The nanobody in this study covered a surface formed by two distant parts of its target, a DUF309 domain-containing protein from Chloroflexota. One was a helix near the N-terminus, and the other a loop near the C-terminus. The structures and all effects on binding described here came from computer prediction, and none was measured.

Target sequence: MIMFDDCNQPLSDEALNGIVTFNAGEYYAQHDIFEALWANTDAPIRILYKAILQVGVGYYQIQQGNLRGAIKMLRRADKWLAQLPDVCRGVDVRQLRHDAKQVHDALMQNGLDHFDMRLLTRVKLVAE

Starting nanobody: EVQLVESGGGLVQAGGSLRLSCVASGITRGLYAMAWYRQPPGNERDWVATIILSGTNYADSVKGRFTVSRDNAKNTLYLQMNSLEPEDTATYYCWDNLYGIWGQGTLVTVSS

Residues are numbered sequentially along each chain, without an antibody numbering scheme. The target's helix presented the hydrophobic Leu16, Ile19 and Val20 among the polar Asp13, Asn17 and Asn23, while its loop supplied Arg122, Leu125 and Val126. The binder met this surface mainly through its CDR1 and CDR3 loops, with a smaller contact from CDR2. Each variant was made from the working design, the best sequence up to that point, and compared with it.

## Variant 1: W95D

The binder's Trp95, in CDR3, lay against target Arg122. The W95D variant was predicted to bind the target worse, and the starting sequence remained the working design. No reliable pose emerged for the variant. Although aspartate can pair with arginine, its charge probably could not replace the broad indole face, which suits both the aliphatic stem and the guanidinium group of that side chain.

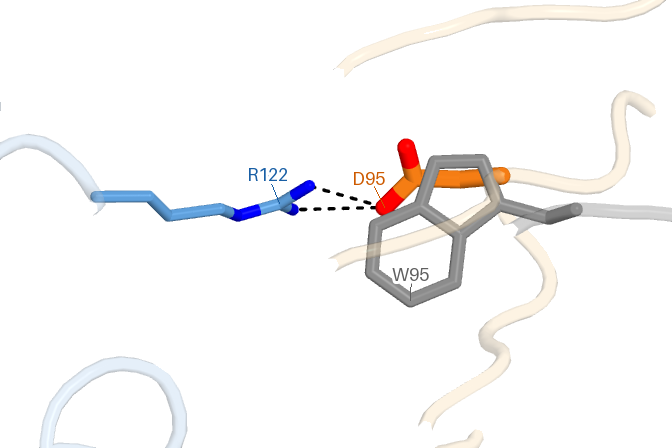
W95D beside target Arg122, with the old side chain in gray, the new one in orange and target residues in blue. In every panel, a dashed line is a polar contact in that particular model; some don't hold up in repeat predictions, and the text doesn't count them.

## Variant 2: Y32N

Tyr32, in the binder's CDR1, rested on target Leu16, Asn17 and Val20 and made hydrogen bonds to the backbone of Asp13 and Asn17. The Y32N variant was expected to lose affinity and was set aside. Its placement on the target was uncertain. Asparagine can still form hydrogen bonds, but it presumably lacked the reach and nonpolar area to cover this stretch of helix.

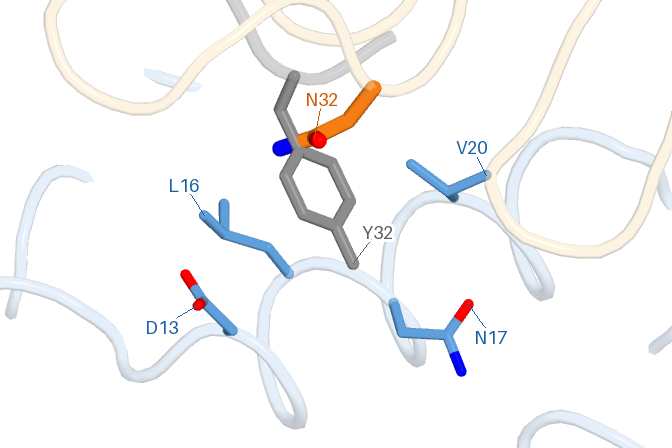
Y32N with target Asp13, Leu16, Asn17 and Val20.

## Variant 3: L53P + L98I

Binder Leu53, in CDR2, touched target Asp13. Leu98, in CDR3, bridged the target's helix and loop, contacting Ile19, Val20 and Leu125 and forming a backbone-to-backbone hydrogen bond with Leu125. Between the working design and L53P + L98I, the prediction favored the working design by a wide margin. The variant had no dependable pose. Proline may have distorted CDR2, or isoleucine's branch near the backbone may have fitted poorly, but the two effects could not be separated.

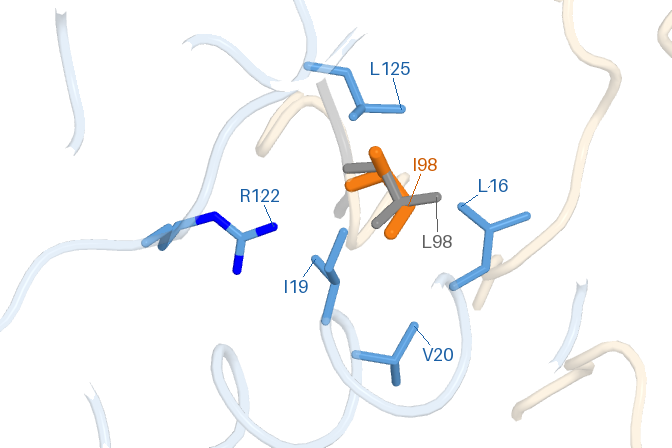
L98I with target Leu16, Ile19, Val20, Arg122 and Leu125.

## Variant 4: G26A + G100R

Neither of the binder's glycines, Gly26 in CDR1 and Gly100 in CDR3, touched the target consistently. The G26A + G100R variant was computed to bind far worse and was dropped. It could not be placed with confidence, and lost side-chain contacts offered no explanation. Glycine permits tight spacing and unusual backbone angles, so either substitution might have crowded or reshaped a loop.

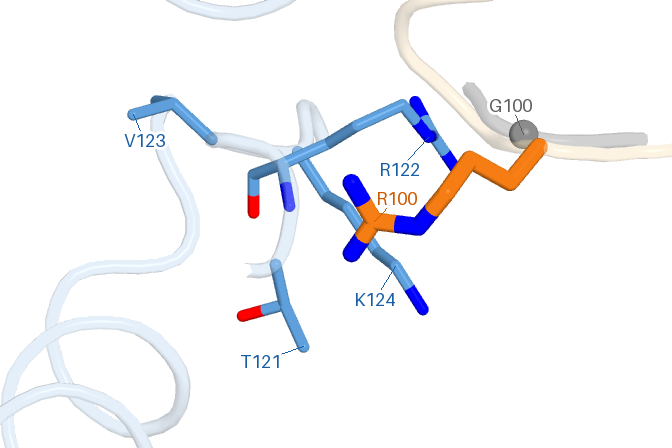
G100R, with the variant laid onto the earlier design's pose, near target Thr121, Arg122, Val123 and Lys124.

## Variant 5: N97S + L98Q

In the binder's CDR3, Asn97 formed a hydrogen bond with target Asn23, while Leu98 lay among Ile19, Val20 and Leu125. The N97S + L98Q variant was predicted to lose much of its affinity, leaving the working design unchanged. Its binding geometry was unresolved. Serine might have been too short to reach Asn23, and glutamine brought a polar amide to a hydrophobic patch. Either or both could have been responsible.

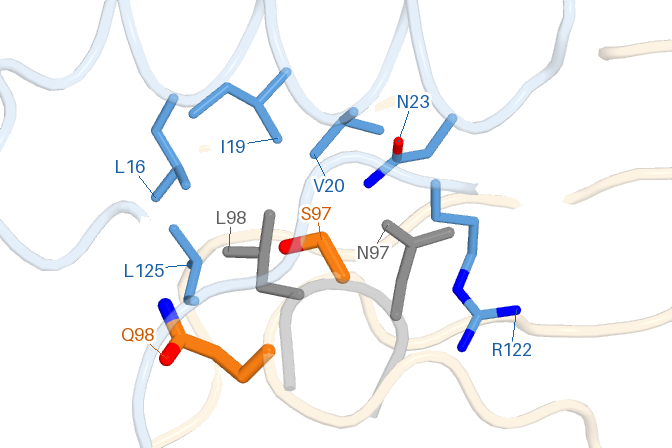
N97S + L98Q with target Leu16, Ile19, Val20, Asn23, Arg122 and Leu125.

## Variant 6: L98D

Here binder Leu98 alone, the contact for target Ile19, Val20 and Leu125, was replaced by aspartate. Of the two sequences, the working design was the far better predicted binder and was retained. No convincing complex was obtained for L98D. Burying a carboxylate among hydrocarbon side chains carries a heavy desolvation cost, and the result suggested that this position needed a well-fitting nonpolar group.

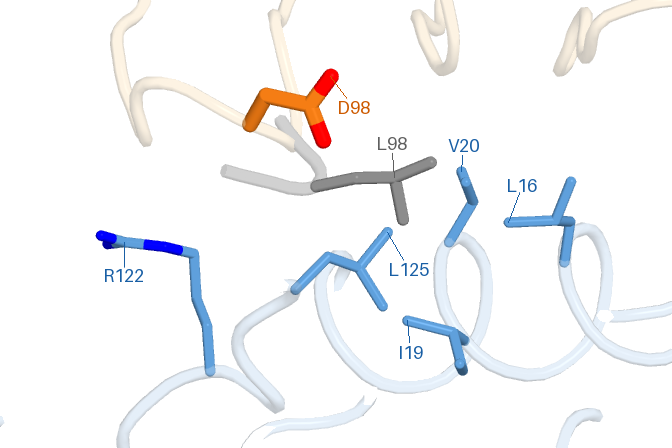
L98D with target Leu16, Ile19, Val20, Arg122 and Leu125.

## Variant 7: Y32F + I52V

Binder Tyr32 both covered the target helix and hydrogen-bonded to its backbone, whereas Ile52, in CDR2, only grazed Val20. The Y32F + I52V variant was predicted to bind better and became the working design.

Phe32 gave up the hydrogen bonds but lay against target Asp13, Leu16, Asn17 and Val20, and Val52 remained marginal to Val20. In CDR3, Asn97 gained contact with target Val20, and Leu98 with Leu16. The tyrosine hydroxyl thus appeared dispensable, and the binder may have settled more closely on the helix. Neither substitution could be credited alone.

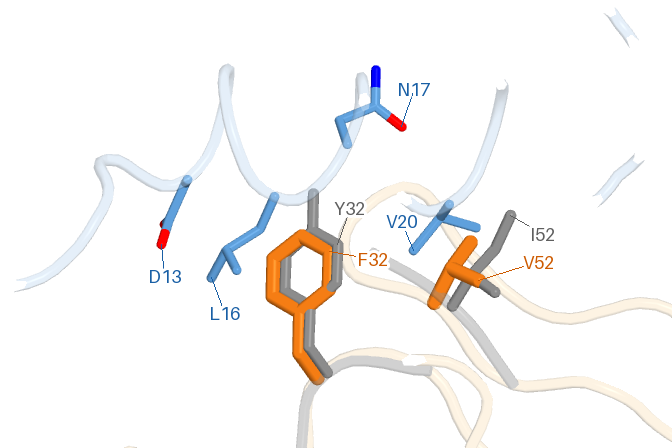
Y32F + I52V with target Asp13, Leu16, Asn17 and Val20.

## Variant 8: L53F + N97R

Binder Leu53 now had no persistent contact with the target. Asn97 touched target Val20, hydrogen-bonded to Asn23 and used its backbone to bond to Arg122. A large loss of affinity was predicted for L53F + N97R, and it was not kept. The variant lacked a trustworthy pose. A long, positive side chain so near target Arg122 was a plausible cause, although the bulkier residue at position 53 might also have contributed.

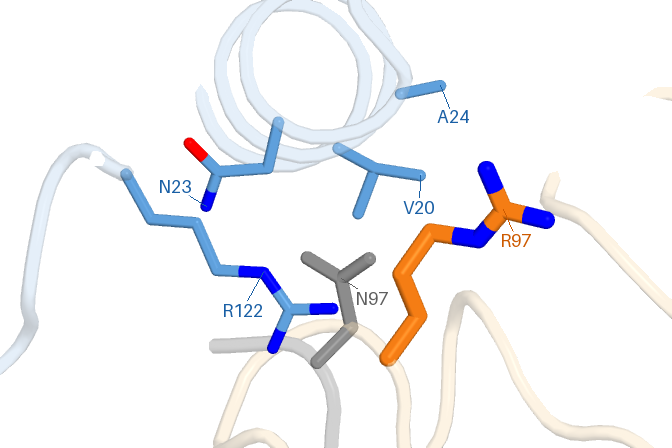
N97R with target Val20, Asn23, Ala24 and Arg122.

## Variant 9: L98T + Y99A

Binder Leu98 contacted target Leu16, Ile19, Val20 and Leu125, and its neighbor Tyr99 lay along Leu125 and Val126. Compared with L98T + Y99A, the working design was modelled as much the stronger binder and stayed in place. The variant's position on the target was poorly defined. Both substitutions removed nonpolar surface facing Leu125, probably weakening the hold on the target loop, though their separate shares were unknown.

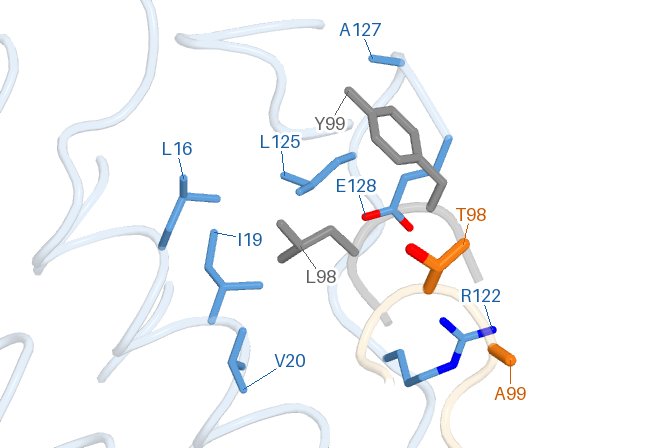
L98T + Y99A with target Leu16, Ile19, Val20, Arg122, Leu125, Ala127 and Glu128.

## Variant 10: G26R

Binder Gly26 lay at the rim of the interface, just brushing target Glu128. The G26R variant was predicted to bind about as well as the working design, which was retained. Arg26 made no lasting target contact, even with Glu128, and probably stayed in solvent. This tolerance cast suspicion on G100R in the earlier glycine pair, although that variant had a different background and an alanine at position 26.

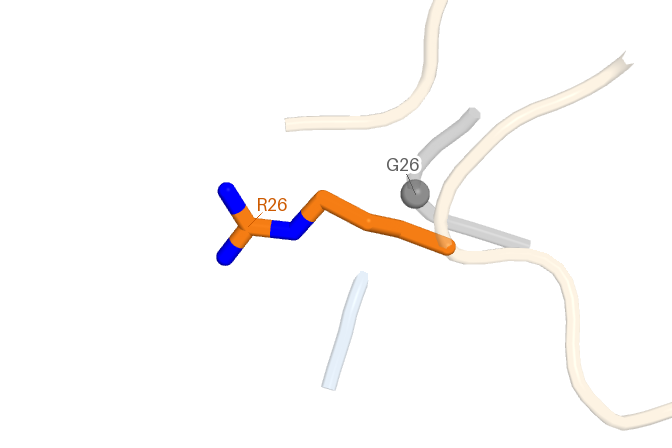
G26R, with no target residue close enough to be drawn.

## Variant 11: A33G

The methyl group of Ala33, in the binder's CDR1, pressed against target Val20. The A33G variant was expected to gain affinity, and it became the working design.

Gly33 scarcely reached Val20, but contacts shifted around it. Binder Leu53 met target Asn17, while Asn97 gained a hydrogen bond to the Val20 backbone and closer contact with Asn23. Binder Thr28 lost a hydrogen bond to target Glu128, and Trp95 lost contact with Arg122. Removing the methyl group may have let the helix sit deeper between the binder's loops, at some cost along the target's C-terminal segment.

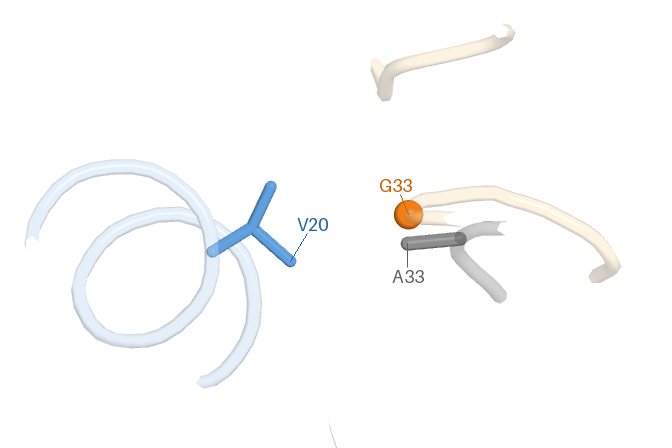
A33G beside target Val20.

## Variant 12: R29Y + T56I

Arg29, in the binder's CDR1, leaned on target Leu16, while Thr56, in CDR2, had no regular target contact. Of the working design and R29Y + T56I, the former was predicted to bind far better and was carried forward. Tyr29 still touched Leu16, and Ile56 remained away from the target. The contacts therefore explained neither the loss nor which substitution caused it.

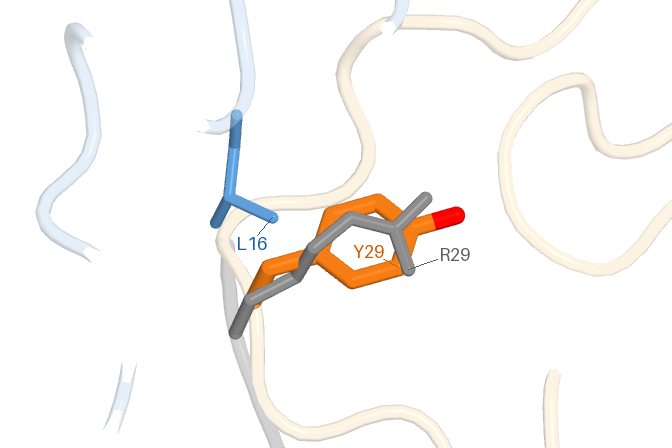
R29Y beside target Leu16.

## Variant 13: V52F

Binder Val52 made only glancing contact with target Val20. The V52F variant was predicted to bind far better and was adopted as the working design.

Phe52 spread across target Val20, Thr21 and Ala24, and the backbone of neighboring Leu53 gained a hydrogen bond to Asn17. The ring apparently covered a stretch of helix that valine and isoleucine had been too short to use. Small side chains such as those of threonine and alanine leave room for an aromatic face to approach closely.

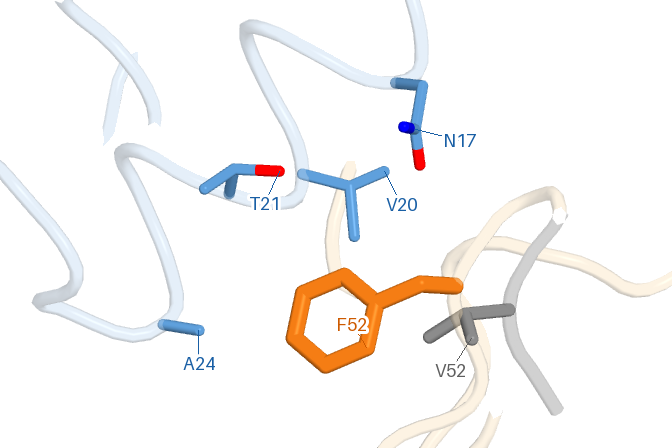
V52F with target Asn17, Val20, Thr21 and Ala24.

## Variant 14: G33R

Binder Gly33 sat just at the edge of contact with target Val20. The G33R variant was computed to lose affinity sharply and was discarded. It yielded no credible pose. Since glycine had been preferred even to alanine, space here was probably scarce, and arginine would have forced both bulk and charge against the hydrophobic face of the helix.

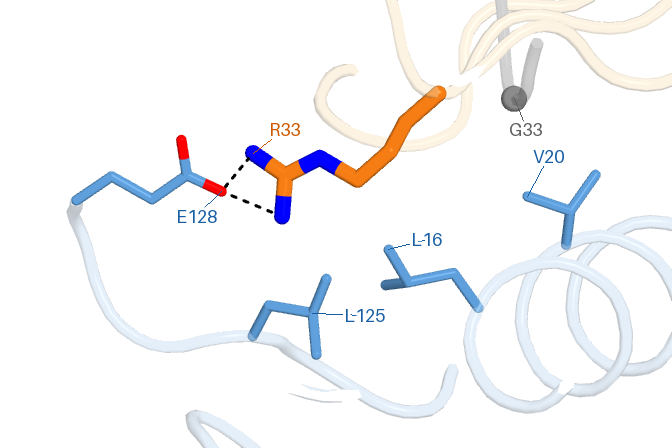
G33R with target Leu16, Val20, Leu125 and Glu128.

## Variant 15: F52A

Binder Phe52 covered target Val20, Thr21 and Ala24. Between the working design and F52A, the better predicted binder was the working design, so phenylalanine stayed. Ala52 held no stable target contact, and the hydrogen bond from the Leu53 backbone to Asn17 disappeared. This reversal supported the inference that the ring both supplied contact area and helped seat CDR2.

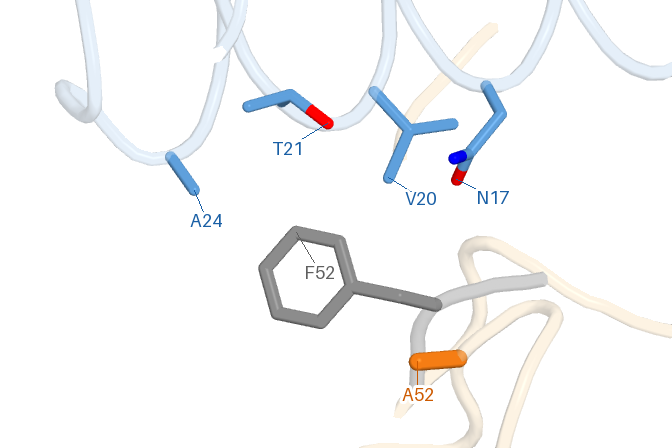
F52A with target Asn17, Val20, Thr21 and Ala24.

## Variant 16: F32K

Binder Phe32 lay across target Asp13, Leu16, Asn17 and Val20. The F32K variant was predicted to bind far worse and was not adopted. No well-defined complex resulted. Lysine might in principle have paired with Asp13, but like asparagine it lacked the flat nonpolar face that tyrosine and phenylalanine offered to Leu16 and Val20.

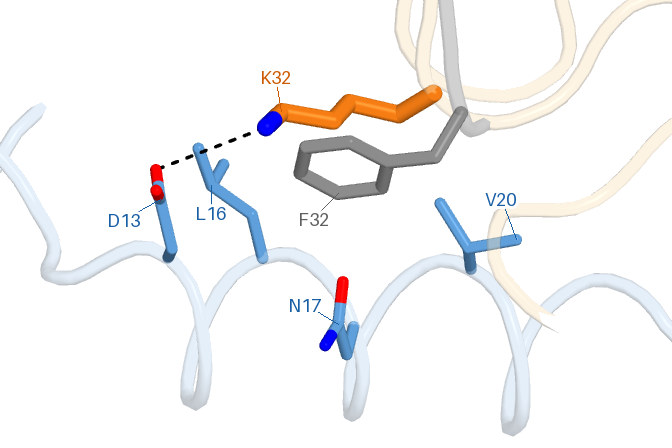
F32K with target Asp13, Leu16, Asn17 and Val20.

## The resulting design and its target

The best design overall carried Y32F + A33G + I52F, with position 52 having passed through valine. It was predicted to bind far better than the starting nanobody, with a confidently modelled interface in which binder Trp95 again met target Arg122.

Final nanobody: EVQLVESGGGLVQAGGSLRLSCVASGITRGLFGMAWYRQPPGNERDWVATIFLSGTNYADSVKGRFTVSRDNAKNTLYLQMNSLEPEDTATYYCWDNLYGIWGQGTLVTVSS

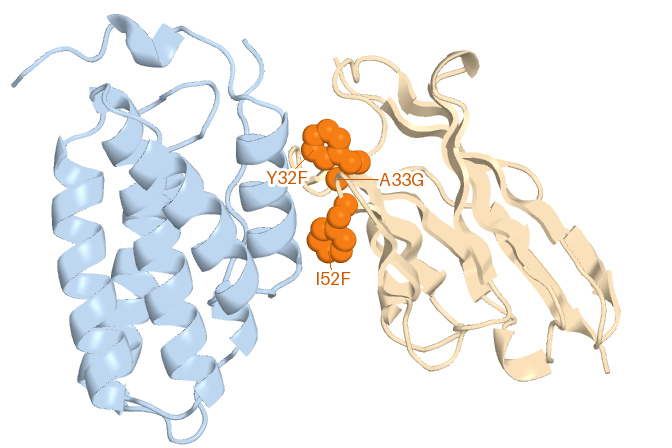
The whole final complex, with the target in pale blue, the binder in pale orange and the side chains that differ from the start as orange spheres.

The predictions favored a binder that enclosed target Val20. That meant an aromatic ring at binder position 32 over Leu16 and Asn17, another at position 52 over Thr21 and Ala24, and glycine at position 33 to leave room. In CDR3 they favored leucine at position 98, joining the target's helix to Leu125, and tryptophan at position 95 beside Arg122. Asn97, bonded to target Asn23, and Tyr99, against Leu125, also seemed worth keeping, as did Arg29 and Gly100, although these were changed only in pairs.

The predictions disfavored small side chains at binder position 52, bulk at position 33, and polar replacements for the ring at position 32. Above all, they disfavored the charged residues tried at positions 32, 33, 95 and 98, even where an opposite charge lay nearby on the target.